# Mutations in a minibinder designed against a bacterial peptidyl-prolyl cis-trans isomerase

The target is a bacterial peptidyl-prolyl cis-trans isomerase.

Target sequence: MKIFKVLSILSIGLLAVSTQAKNVVLHTNYGEIKIALEQEKAPISSQNFLQYSESGFYNGTIFHRVIDGFMVQAGGFEVDMKQKKANAPIHNEANNGLKNLRGTVAMARTSDPHSATSQFFINTVDNDFLNFSAETARGWGYAVFGNVIEGMDVVDKISQVDTGRSGFHRDVPKQEIIIQSVTVE

Starting minibinder: MKLSKKEKREAFRKQFEYILRKGKQLLESGKYKKLIKLIQKLYKFATSEEEAEEVMELFQEIFGFDPGSQ

A model of the two together, with the target as the first chain:
Amino acid sequence: MKIFKVLSILSIGLLAVSTQAKNVVLHTNYGEIKIALEQEKAPISSQNFLQYSESGFYNGTIFHRVIDGFMVQAGGFEVDMKQKKANAPIHNEANNGLKNLRGTVAMARTSDPHSATSQFFINTVDNDFLNFSAETARGWGYAVFGNVIEGMDVVDKISQVDTGRSGFHRDVPKQEIIIQSVTVE
Amino acid sequence: MKLSKKEKREAFRKQFEYILRKGKQLLESGKYKKLIKLIQKLYKFATSEEEAEEVMELFQEIFGFDPGSQ
């Protein structure tokens, strides 16, 4: 009778094996940023980000929009603000329950809620006004698909650089912040 | 529980009007951190989906909707 209880406790212990989520490491000239992907809650956005990462699309792209106290944005422009041609847009997953908290990674997009392609941003503070509120043009918000687990100090350093205009673009870092390569772990 | 729903609605409208009046000026003077904090505070007064959508619209009017993909 008591041996049976011991076997039940051991079975519970075996169920504690955690599922593996993929991590993506951005190797920048400012340091490394490691992102844990939310593959179960944001499968479309996570697979999209993995595809760009694994294909080398992000190599040579920059953090092209940096607003201290808000977020840092990357993944669409090379040096000299040359825009890369991205793949087709994806469906907005912002209704997945994930919030735009400090350290979370979300898809950038146009005014169309379902227009995200390659560009992403990292929240440097809690930005709850970016969260999903309704399935309307103004209510969709921005889809969180991961969070920084190492290198938030690198993100904060990026957020504090001097910025200015480059053509029609505002908030462009005056010194280039380059994603040199991306690894998937 | 410091503010009633009526008080929140009144605070929302007052803060919204302030940001409309000053927002582009603050942006142009480089006071981004102050401006984002004002928008975040405005959102805390929102009591409806409509007001939450108004905050998003205001943010996009001031900062531009799309530094993202073009």

All structures and effects on binding described here are computed predictions, not measurements.

## 1. E49V

E49, in the binder's third helix, only grazes target residues S133 and A134. Under E49V, predicted binding to the target is better, and the variant becomes the current lead. Valine rests against S133, which suggests that a compact, uncharged side chain fits this edge of the site better than a carboxylate.

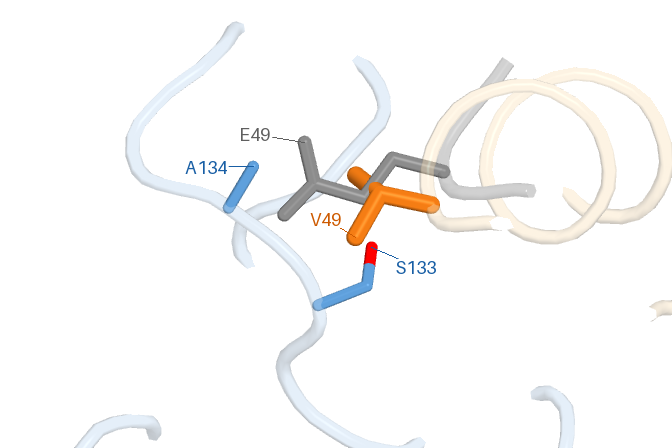
E49V beside target S133 and A134, with the old side chain gray, the new one orange and target residues blue. Each close-up shows one of several predicted models, with close polar atoms joined by dashes; the text counts only contacts that most of the models share.

## 2. Y32Q

Y32, in the binder's second helix, lies against target I67 and hydrogen-bonds to target D171. Predicted affinity improves after Y32Q, which joins V49 in the current lead. Glutamine keeps both interactions, so the aromatic ring appears dispensable. Binder Q70 also gains a hydrogen bond to the backbone of target S115, but the contacts do not clearly explain the improvement.

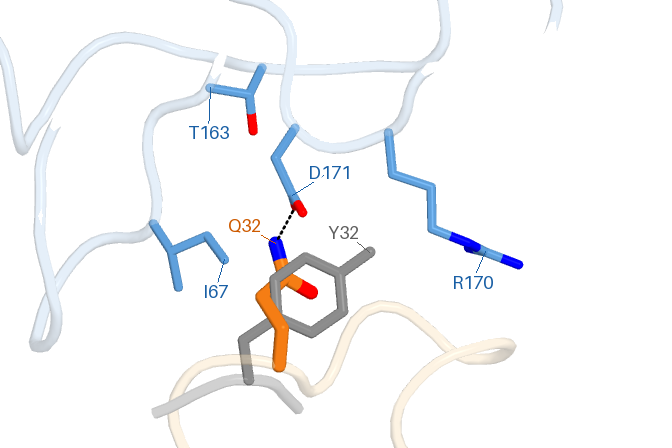
Y32Q with target I67, T163, R170 and D171.

## 3. E57Q

Binder E57, in the third helix, leans against target R138. With E57Q in place, the target is predicted to be engaged about as well as by the current lead, which stands. Glutamine makes the same contact, so the negative charge seems to contribute little here.

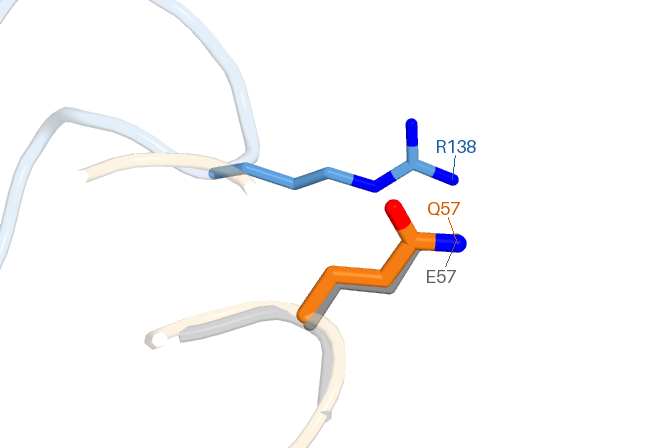
E57Q next to target R138.

## 4. I36A

I36, in the binder's second helix, sits against the ring of target F70. Following I36A, the binder is expected to bind less tightly, and isoleucine is retained. Alanine only brushes target G69 and F70. The lost hydrophobic contact probably outweighs a new hydrogen bond from binder Q40 to the backbone of target G69.

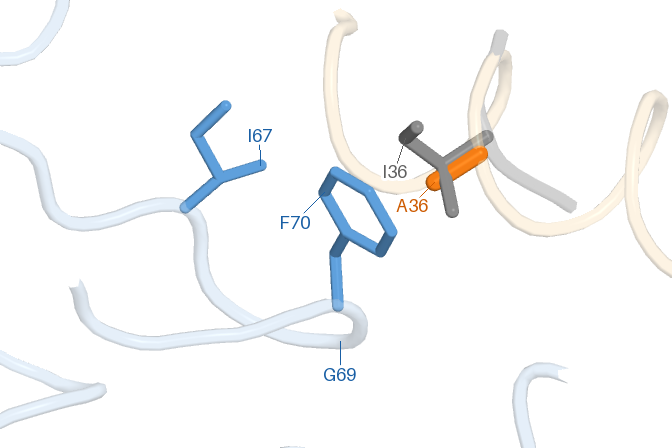
I36A with target I67, G69 and F70.

## 5. E53L

Binder E53, in the third helix, hydrogen-bonds to target T136 and lies along target R138. Weaker binding is computed for E53L, and the mutation is dropped. Leucine still meets R138 but has no polar group to offer T136, the likely cause of the decline.

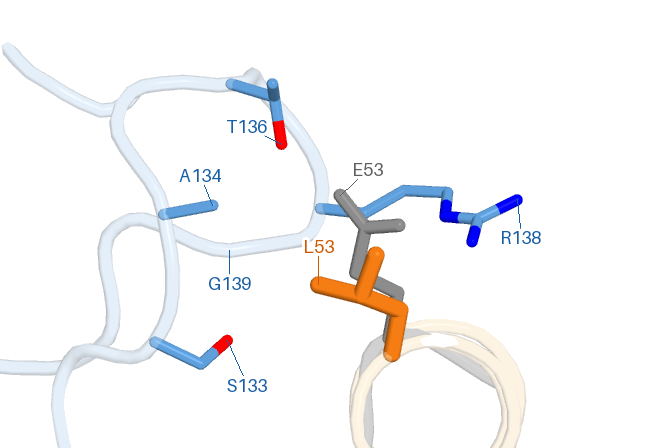
E53L among target S133, A134, T136 and R138.

## 6. E53D

E53D shortens the same glutamate, the partner of target T136 and R138, while keeping its charge. Under this mutation, predicted binding is far worse, so E53 stays. Aspartate remains against R138 but hydrogen-bonds to target S133 in place of T136, and binder V55 loses contact with target F129. Charge alone appears insufficient without the length to reach T136.

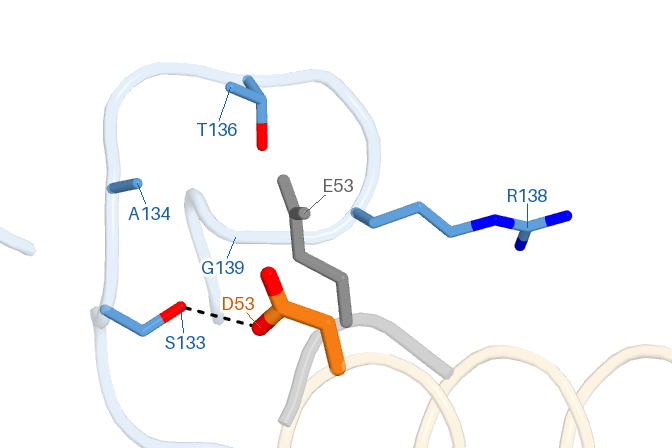
E53D among target S133, A134, T136 and R138.

## 7. V49E

V49E restores the original glutamate where the current lead's valine lightly touches target S133 and A134. Modelled affinity is reduced, and valine is kept. Glutamate only skims S133, and binder Q70 loses its bond to the backbone of target S115. As in variant 1, the inference is that a charge without a good partner suits this position poorly.

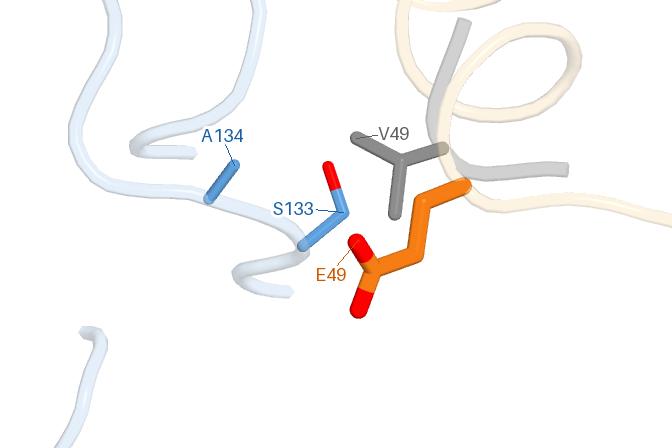
V49E beside target S133 and A134.

## 8. D66E

D66, in the binder's C-terminal loop, hydrogen-bonds to target Y142. With D66E in place, predicted engagement is about equal to that of the current lead, which keeps D66. The longer side chain instead lies against target R65 and forms a salt bridge with it, apparently trading one polar interaction for another of similar value.

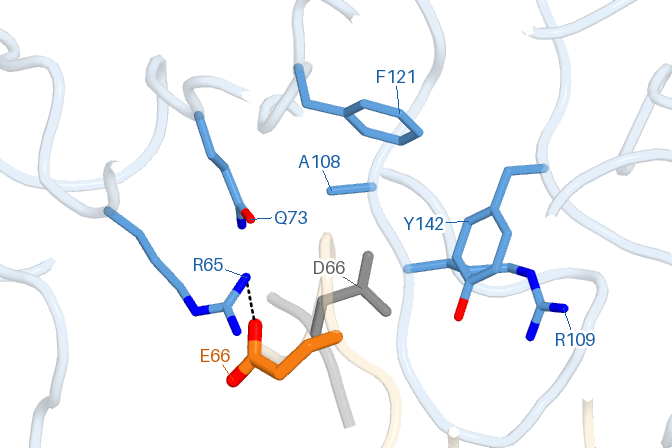
D66E with target R65, Q73, R109 and Y142.

## 9. E53T

E53T places a short, hydroxyl-bearing residue where binder E53 meets target T136 and R138. The resulting binder is expected to bind less tightly and is set aside. Threonine touches R138 without bonding to T136, and new contacts from binder P67 to target F70 and L130 do not make up the difference. Leucine, aspartate and threonine all forfeit the T136 bond, which points to it as a reason glutamate is preferred.

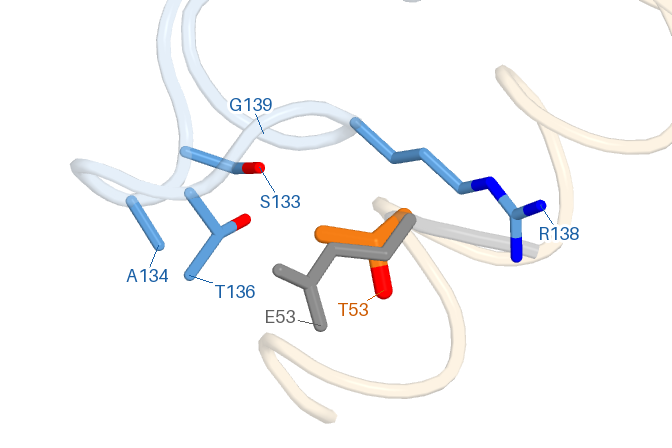
E53T among target S133, A134, T136 and R138.

## 10. S69D

S69, in the binder's C-terminal loop, hydrogen-bonds through its backbone to target Q83. Essentially unaltered binding is computed for S69D, and the current lead stands. Aspartate gives up that bond and makes only glancing contact with target T110. The bond also disappears under E57Q and D66E without evident cost, so it probably matters little.

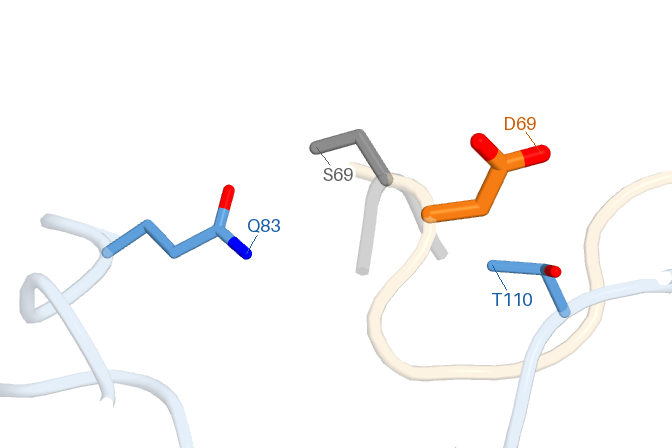
S69D near target Q83 and T110.

## 11. Y43L

Y43, in the binder's second helix, lies across target D128 and F129. Under Y43L, predicted binding is far worse, and the mutation is rejected. Leucine touches both residues, but binder V55 loses contact with F129. A branched aliphatic side chain probably cannot replace the broad, flat face of a ring in the cluster around F129.

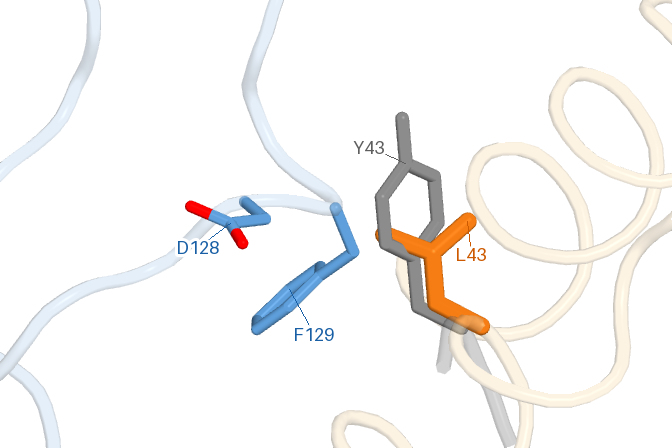
Y43L against target D128 and F129.

## 12. I36E

I36E introduces a charge where the binder's isoleucine covers target F70. Predicted affinity is sharply reduced, and I36 remains. The variant cannot be placed on the target reliably, so no new contacts can be assigned. Burying a carboxylate against phenylalanine is likely costly, and together with I36A this suggests a need for hydrophobic bulk.

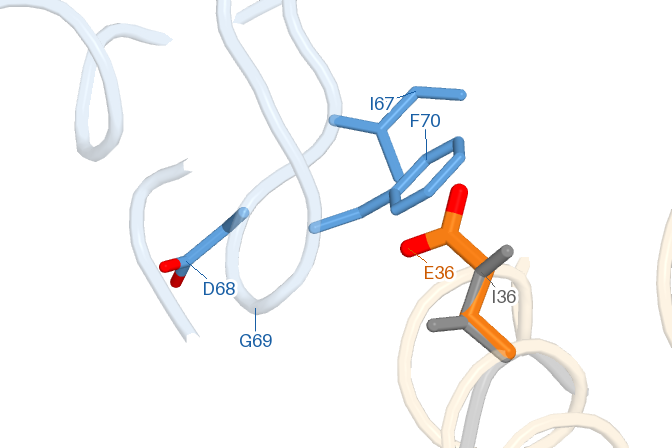
I36E, superimposed on the earlier design's pose, with target I67, D68, G69 and F70.

## 13. K44N

Binder K44, in the second helix, makes marginal contact with target D128. With K44N in place, the target is predicted to be bound about as well as by the current lead, which retains lysine. Asparagine makes no persistent contact with the target, so this position appears peripheral, although the binder's C-terminal loop rearranges its contacts.

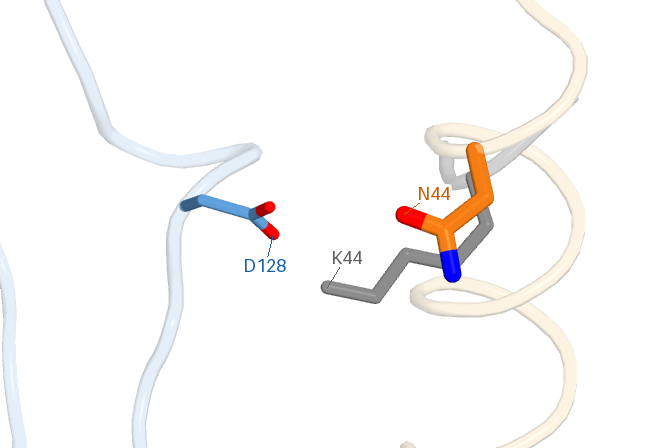
K44N near target D128.

## 14. Y43F

Y43F removes the hydroxyl from the binder ring that lies across target D128 and F129. Following this mutation, the binder is expected to bind more tightly, and it becomes the current lead. Phenylalanine keeps both contacts while the binder shifts on the target. Binder M56 moves from target L130 to F129, binder D66 forms a salt bridge with target R138, and binder F63 leaves target I67. Taken with Y43L, this implies that the ring matters and the hydroxyl does not help, though the shift may account for part of the gain.

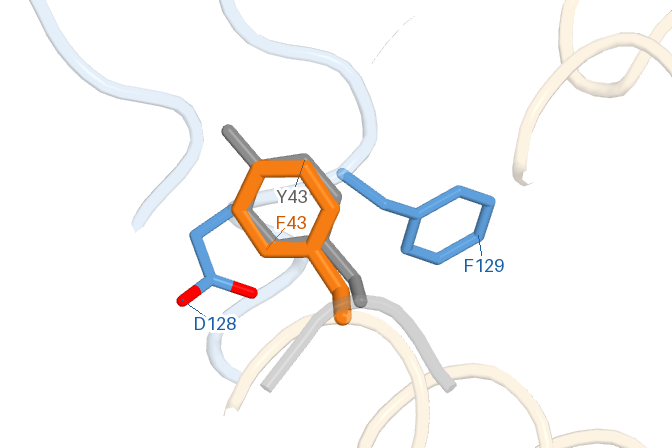
Y43F against target D128 and F129.

## 15. A52I

A52, in the binder's third helix, just reaches target S133. Weaker binding is computed for A52I, so alanine is kept. Isoleucine contacts S133 more fully, but binder Q32 loses its hydrogen bond to target D171, and binder P67 parts from target R65 and F70. The added bulk may nudge the binder away from these distant partners.

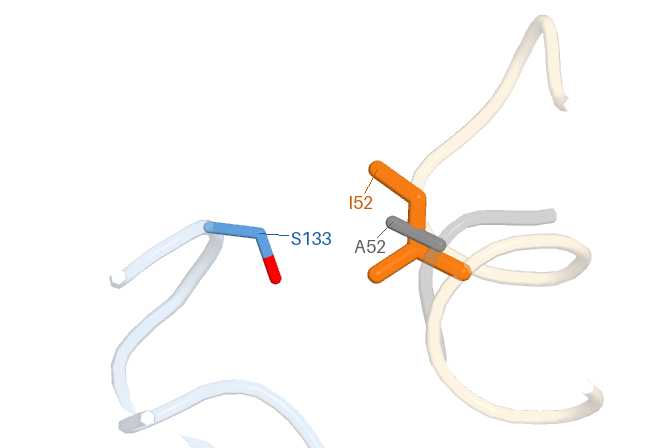
A52I beside target S133.

## The resulting design and the target's preferences

The best design carries Y32Q, Y43F and E49V. Its interface is modelled with confidence, and its predicted binding is far better than that of the starting minibinder.

Final sequence: MKLSKKEKREAFRKQFEYILRKGKQLLESGKQKKLIKLIQKLFKFATSVEEAEEVMELFQEIFGFDPGSQ

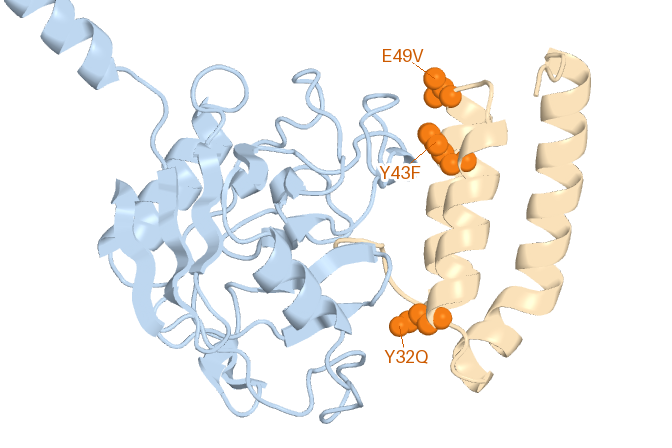
The final complex, with the target pale blue, the binder pale orange and side chains that differ from the start as orange spheres.

The predictions favor a hydrophobic core built around target F70 and F129. Binder position 36 needs a bulky nonpolar side chain such as isoleucine against F70, and position 43 needs an aromatic ring against F129, with phenylalanine the best of those tried. Binder I39, V55, M56 and F59 complete this core in the model, although none was mutated.

Around the core, the predictions favor glutamate at binder position 53, long enough to reach target T136, and glutamine over tyrosine at 32, beside target I67 and D171. Near target S133, they favor valine at 49 and alanine at 52. Binder positions 44, 57, 66 and 69 tolerate the polar replacements tried. The changes to avoid are shrinking or charging position 36, removing the ring at 43, losing the T136 bond at 53, returning glutamate to 49 and adding bulk at 52.